Student: One arginine stands out at this site, on a helix right beside a glutamate. It belongs to an Actinomycetota protein containing the C-terminal domain of the replication initiator DnaA.

The target: MTVELAQDVLRDVFPQGEAAEVSIKRIQDLVAERFQLSLDELCGDKRSQAIVYPRQVAMYLSRELTDSSLPKIGKEFGGRDHTTVIHATSKIARLIREDRSVYNLVQELTARVKQVR

The starting 94-residue minibinder: SNEIIQILEEIVDILYQILSELKQIRRAFFARSAYRRLHGEESEEEEEEDERIERILDRIINIIYQIIYILYRIIDRLKREQRREERLLRRAQQ

The two are predicted to dock like this:
Amino acid sequence: MTVELAQDVLRDVFPQGEAAEVSIKRIQDLVAERFQLSLDELCGDKRSQAIVYPRQVAMYLSRELTDSSLPKIGKEFGGRDHTTVIHATSKIARLIREDRSVYNLVQELTARVKQVR
Amino acid sequence: SNEIIQILEEIVDILYQILSELKQIRRAFFARSAYRRLHGEESEEEEEEDERIERILDRIINIIYQIIYILYRIIDRLKREQRREERLLRRAQQ
């Protein structure tokens, strides 16, 4: 298995302790900043598209970039049920295939989440 | 019954363990591919093979999520039926 070798190579290029570990909290912070929302708005109950769309993007990134279960993701986004997370992540996955601007946004956020700090 | 729900939840836990392993492999594979491309150590044929492998990994991960989604639908339905049966039993005993 070459997973450990690849991890060793990454540590040599990106010194340990400065490499970003991807967490749901880090994803929430970056998405909120990108869309000029507070964390309370991102995780809260407001249903306007200007807030719901970024929230769904953050849930999708949490599914893809962390090892968290769908129920755990729901809890971190205002105590939402896993069915809400399923709907949100499926919708964003579809939009990524259909809309180049959504694809580019997700790629931008993924790169930023993986950066040090 | 509670036993069936518990078995299904254990299967979901196993599937999350598999997802964790697959995502670790995907991260390592991306890292190795990026390192080789950055250092000019990858031919066009190797890049195409790397892209093929990445797509296969993504497909497998998405299939596992589809299985988890189906299992959650079954679990949720069974829990609703269990609550309904419990409510009916309580009403019959009053």

How do they meet?

Tutor: That arginine is the target's R63. From the binder's first helix, K23 hydrogen-bonds to the backbone of target R63 and T66, while R26 forms a salt bridge with target E64. From the second helix, Y65 rests on R63, and Y69 and Y72 cover target L70 and I86. Every structure and binding verdict here comes from computation, with no experiment behind it.

Student: What happens if the binder swaps R to M at position 27 and Y to F at position 65?

Tutor: The variant comes out ahead in the prediction and becomes the running best. Binder R27 only grazes target D67, whereas methionine settles against the hydrophobic V3, A6 and L10. Binder F65 still lies on target R63, without tyrosine's hydrogen bond to its backbone. Better hydrophobic burial is a plausible reason, but the pose also shifts, and neither swap can claim the gain alone.

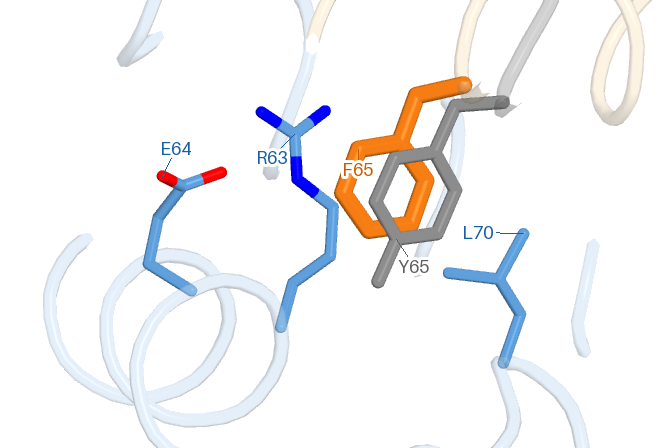
Y to F at position 65 near target R63, E64 and L70, with the old side chain gray, the new one orange and target residues blue. Only one of the repeated predictions is pictured each time, with dashes for its possible hydrogen bonds; the text goes by what most predictions agree on, which may be fewer bonds.

Student: Next, K to R at position 23 and Q to A at position 24?

Tutor: That comes out far behind in the prediction, with no reliable placement on the target. Binder K23 bonds to the backbone of target R63 and T66, and arginine's broader tip may fit there poorly. Alanine also trims binder Q24, which touches target V3.

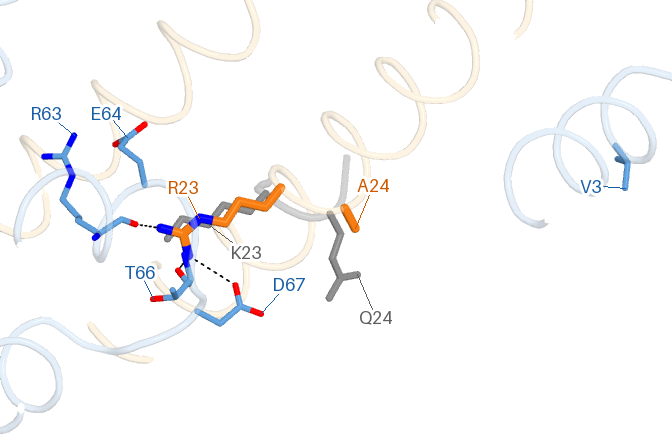
K to R at position 23 and Q to A at position 24, with target V3, R63, E64, T66 and D67.

Student: And S to A at position 20 with Y to D at position 69?

Tutor: The prediction puts it far behind, and the docking is uncertain. Alanine cannot make binder S20's hydrogen bond to target D67. Binder Y69 bonds to target R63 and T89 and covers L70 and I86, so aspartate changes a lot too. This pair cannot tell us which matters.

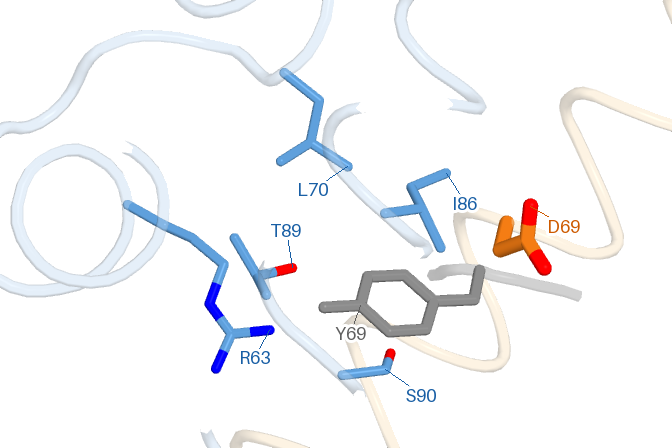
Y to D at position 69, with target R63, L70, I86, T89 and S90.

Student: What about I to Q at position 68, Y to D at position 69 and E to N at position 86?

Tutor: This one comes out ahead in the prediction, and all three swaps enter the running best. Binder I68 hardly reaches target L70, but glutamine hydrogen-bonds to R63. Binder D69 forms a salt bridge with R63, bonds to S90 and touches I86. Binder position 86 makes no lasting contact either way. Elsewhere, binder F65's backbone gains a bond to R63, while Y72 leaves target P71. Surrounding the arginine with polar partners seems to pay, and aspartate at 69 evidently can work, depending on its company.

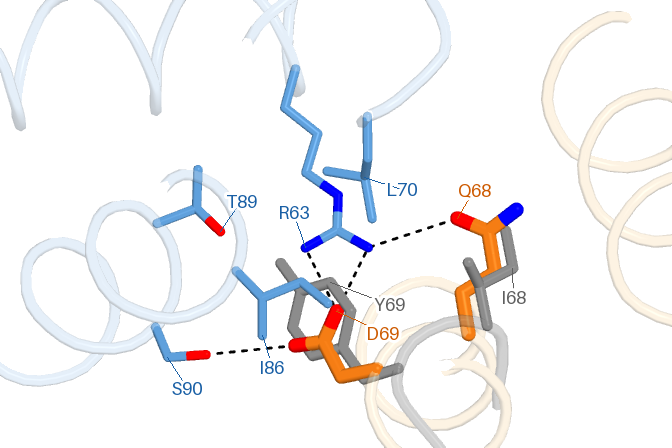
Y to D at position 69 and I to Q at position 68, with target R63, L70, I86, T89 and S90.

Student: Now K to R at position 23, A to M at position 28 and D to P at position 69?

Tutor: It lands far behind in the prediction, without a dependable pose. Proline removes binder D69's salt bridge to target R63 and probably distorts the second helix. Arginine again replaces the backbone-binding lysine, and methionine adds bulk where binder A28 meets target M1.

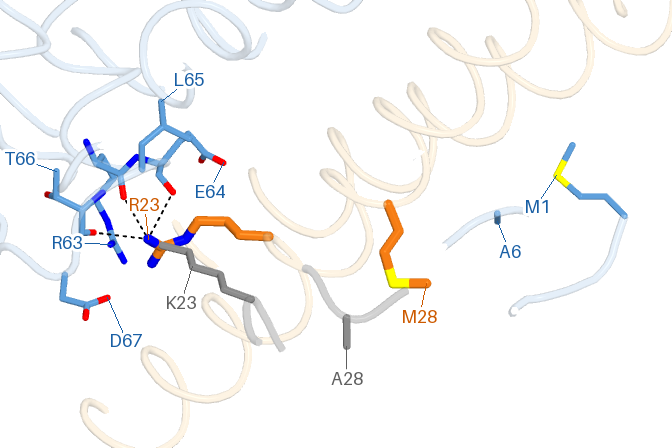
K to R at position 23 and A to M at position 28, with target M1, A6, R63, E64 and D67.

Student: How about F to T at position 65 and D to V at position 69?

Tutor: Far behind in the prediction, with no convincing complex. Threonine is probably too small to cover target R63 and E64 as binder F65 does, and valine cannot pair with R63's charge. Both are also beta-branched, which helices tend to dislike.

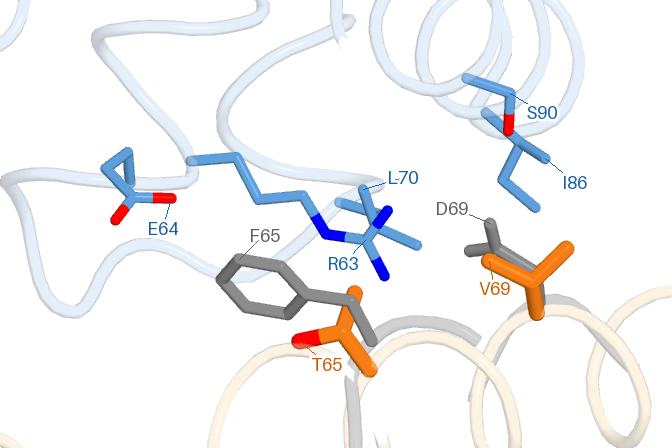
D to V at position 69 and F to T at position 65, overlaid on the earlier pose, with target R63, E64, L70, I86 and S90.

Student: And Q to L at position 24 with D to S at position 76?

Tutor: The variant comes out behind in the prediction. Leucine extends binder 24's contact from target V3 to A6, Q7 and L10, but nearby packing reshuffles, with binder F30 leaving L10. On the second helix, serine loses D76's hydrogen bond to target H82. Those losses may outweigh the added packing.

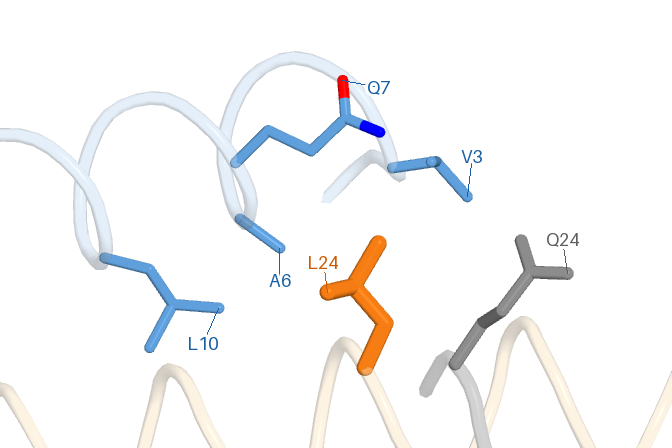
Q to L at position 24, with target V3, A6, Q7 and L10.

Student: What of A to Q at position 28 and R to N at position 73?

Tutor: It comes out about level in the prediction, so the running best stays. Binder A28 touches target M1; glutamine bonds to M1's backbone and also reaches T2 and A6. Binder 73 has no lasting contact before or after. Perhaps the target's N-terminal end is too mobile to reward the extra contacts.

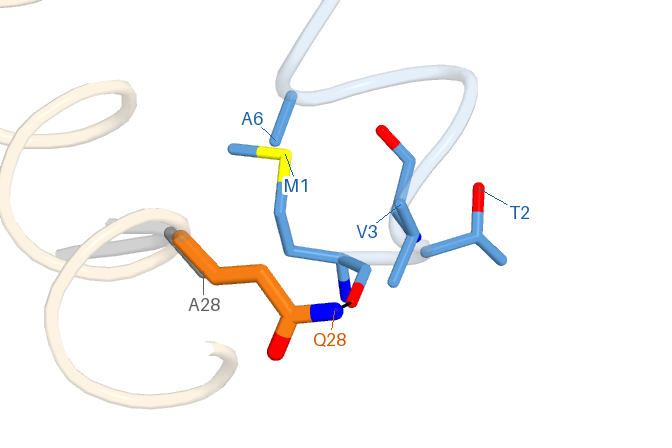
A to Q at position 28, with target M1, T2, V3 and A6.

Student: Then R to E at position 26, F to Y at position 65 and D to Q at position 69?

Tutor: The prediction leaves it far behind, with no trustworthy arrangement. Glutamate at binder 26 would face target E64 with a like charge, and glutamine at 69 cannot form a salt bridge with target R63. Losing both charge pairs could explain it, whatever the tyrosine does.

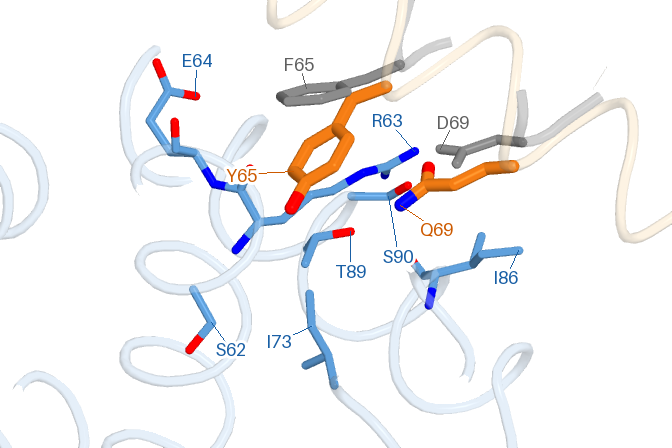
F to Y at position 65 and D to Q at position 69, overlaid on the earlier pose, with target R63, E64, I86 and S90.

Student: What about S to K at position 20 and Y to A at position 72?

Tutor: That falls far behind in the prediction and finds no clear pose. Binder Y72 spreads over target L70, H82 and I86, which alanine could hardly cover. Binder S20 only brushes target D67 in the running best, so the lost ring is the likelier cause, though lysine might crowd its neighbors.

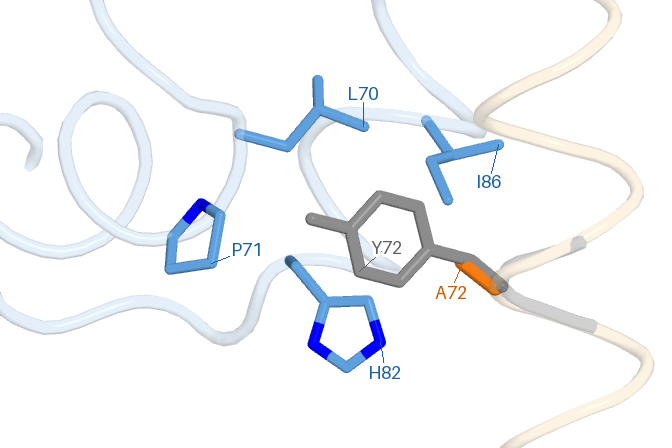
Y to A at position 72, overlaid on the earlier pose, with target L70, P71, H82 and I86.

Student: And Q to R at position 24 with F to Y at position 65?

Tutor: It comes out far behind in the prediction. Arginine loses binder Q24's contact with target V3. Binder Y65 stays on target R63 and hydrogen-bonds to its backbone and to E64, but the pose shifts, moving binder M27, A28 and A31 toward target F14, L10 and V13, respectively. The new bonds apparently don't compensate.

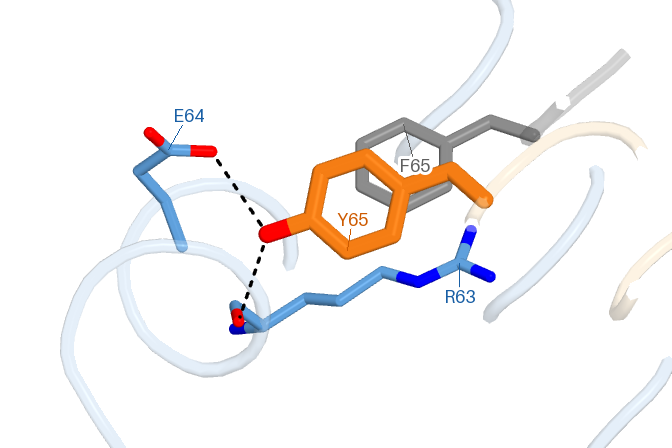
F to Y at position 65, with target R63 and E64.

Student: Suppose F to D at position 30, L to A at position 38 and I to V at position 64?

Tutor: Far behind in the prediction, with the binder's placement unresolved. Binder F30 rests on target L10, and binder L38 on V13. A charge and a shortened side chain probably suit that hydrophobic surface poorly. Binder I64 has no stable contact to lose.

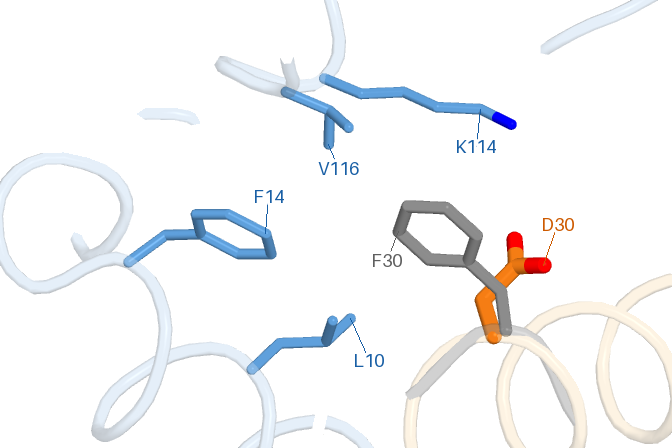
F to D at position 30, overlaid on the earlier pose, with target L10, F14, K114 and V116.

Student: How about A to L at position 28 and I to L at position 64?

Tutor: This also comes out far behind in the prediction. Binder L28 keeps target M1 and adds A6, while position 64 stays off the interface. Binder Y16 trades its bond to target L70's backbone for one to D67's. These small changes don't explain so large a drop.

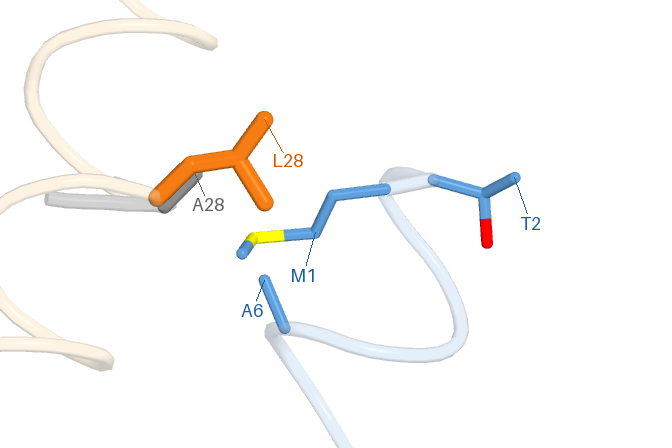
A to L at position 28, with target M1, T2 and A6.

Student: And F to Y at position 65 with D to N at position 76?

Tutor: The prediction places it far behind, with no reliable docking. Tyrosine adds a hydroxyl where binder F65 meets target R63 and E64. Asparagine removes the charge from binder D76, which may weaken its bond to target H82. Either could contribute.

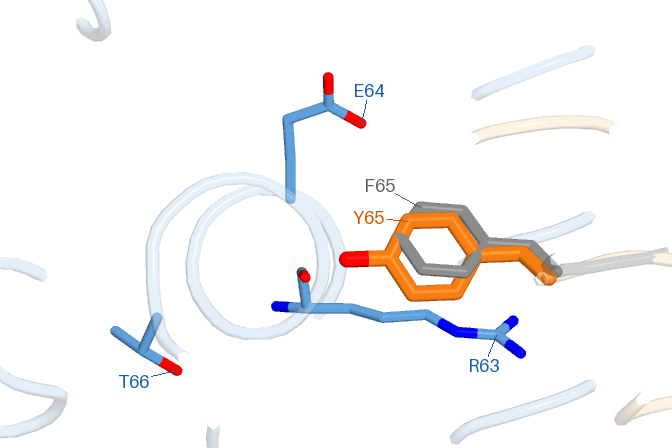
F to Y at position 65, overlaid on the earlier pose, with target R63, E64 and T66.

Student: Next, A to S at position 28, A to E at position 31 and L to Y at position 38?

Tutor: It ends up far behind in the prediction. Serine loses binder A28's contact with target M1. Binder A31 nestles among target A6, V9 and L10, but glutamate loses them all, plausibly because a large charged group is unwelcome there. Binder Y38 keeps V13 and adds V9, yet F30 leaves target L10 and D69 loses its bond to S90.

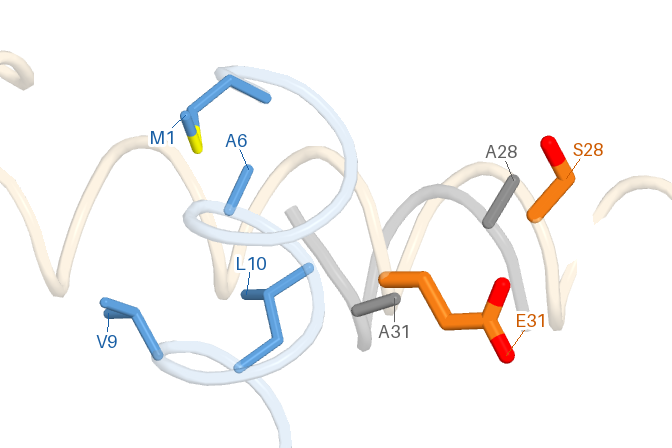
A to E at position 31 and A to S at position 28, with target M1, A6, V9 and L10.

Student: What about F to Y at position 65 and R to G at position 90?

Tutor: That comes out behind in the prediction. Binder Y65 again bonds to target E64 and R63's backbone, while binder 90 has no steady contact either way. Each return to tyrosine has trailed, suggesting that its hydroxyl brings no net benefit, though glycine could also loosen the second helix.

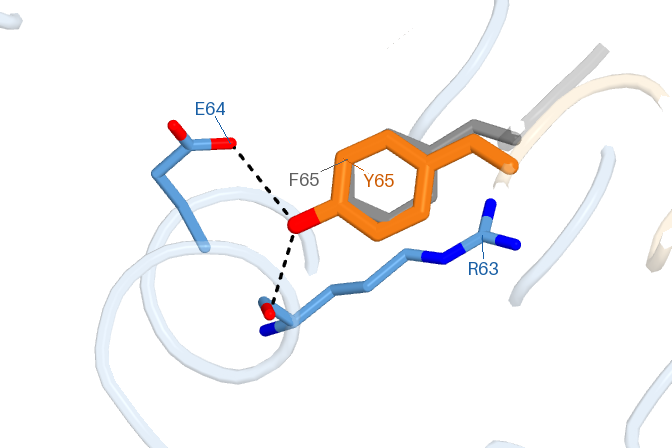
F to Y at position 65, with target R63 and E64.

Student: And R to N at position 26 with D to H at position 58?

Tutor: The variant comes out far behind in the prediction. Histidine replaces binder D58's like-charge approach to target E64 with a hydrogen bond, which looks helpful. But asparagine loses binder R26's salt bridge and backbone bond to that same glutamate, probably the greater cost.

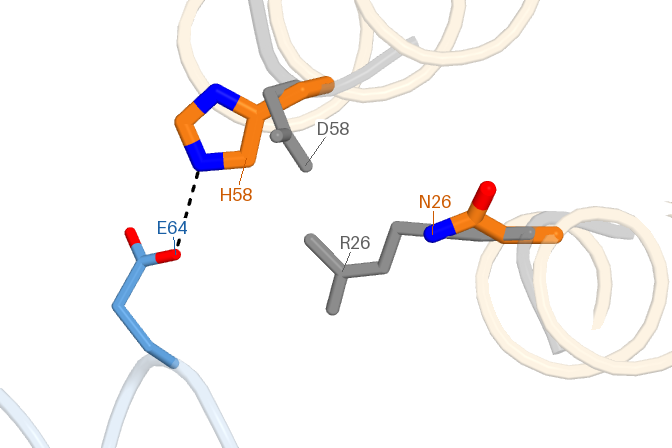
D to H at position 58 and R to N at position 26, with target E64.

Student: How about F to L at position 29 and I to Q at position 60?

Tutor: It comes out ahead in the prediction and becomes the running best. Binder F29 has no steady contact, whereas leucine meets target M1; position 60 stays off the interface. Binder E21 gains target V3, I25 gains M1, and Q24 bonds to Q7. Meanwhile, binder A28, F30 and A31 give up M1, L10 and V9, respectively. The target's N-terminal stretch may sit better this way, but the credit belongs to the pair.

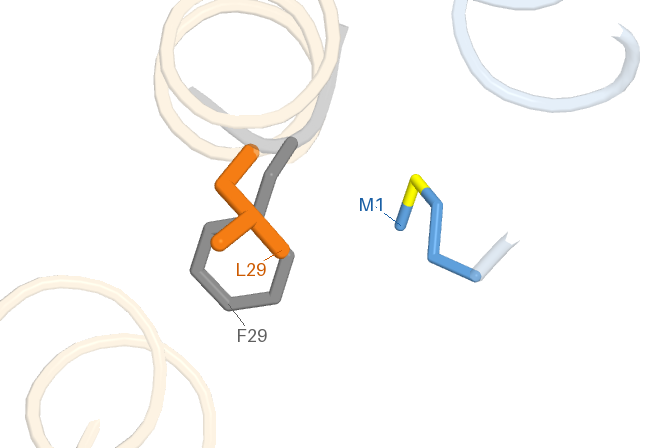
F to L at position 29 beside target M1, with the old binder overlaid on the new pose.

Student: Which design is best overall?

Tutor: That one, far ahead of the start in the prediction and with a confidently modelled interface. It carries M27, L29, Q60, F65, Q68, D69 and N86.

Its sequence: SNEIIQILEEIVDILYQILSELKQIRMALFARSAYRRLHGEESEEEEEEDERIERILDRQINIIFQIQDILYRIIDRLKREQRRENRLLRRAQQ

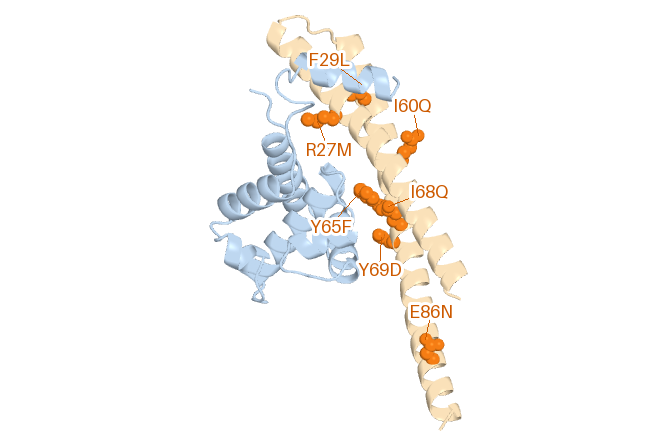
The whole final complex, with the target pale blue, the binder pale orange and side chains that differ from the start as orange spheres.

Student: So what does this target want from a binder?

Tutor: The predictions favor charged and polar partners around target R63 and E64: aspartate at binder 69 and glutamine at 68 for R63, arginine at 26 for E64, and lysine at 23 for the neighboring backbone. They favor phenylalanine at binder 65 over that pair, tyrosine at 72 across target L70, H82 and I86, and aspartate at 76 for H82. Along the target's N-terminal stretch, they favor a largely hydrophobic binder face, with M27, L29 and F30 beside small A28 and A31.

They disfavor variants that break either salt bridge, shrink the rings at binder 65 or 72, restore tyrosine at 65, or put acids at 30 or 31. Since the swaps always come in groups, these preferences remain inferences, and an extra contact alone is no promise of better predicted binding.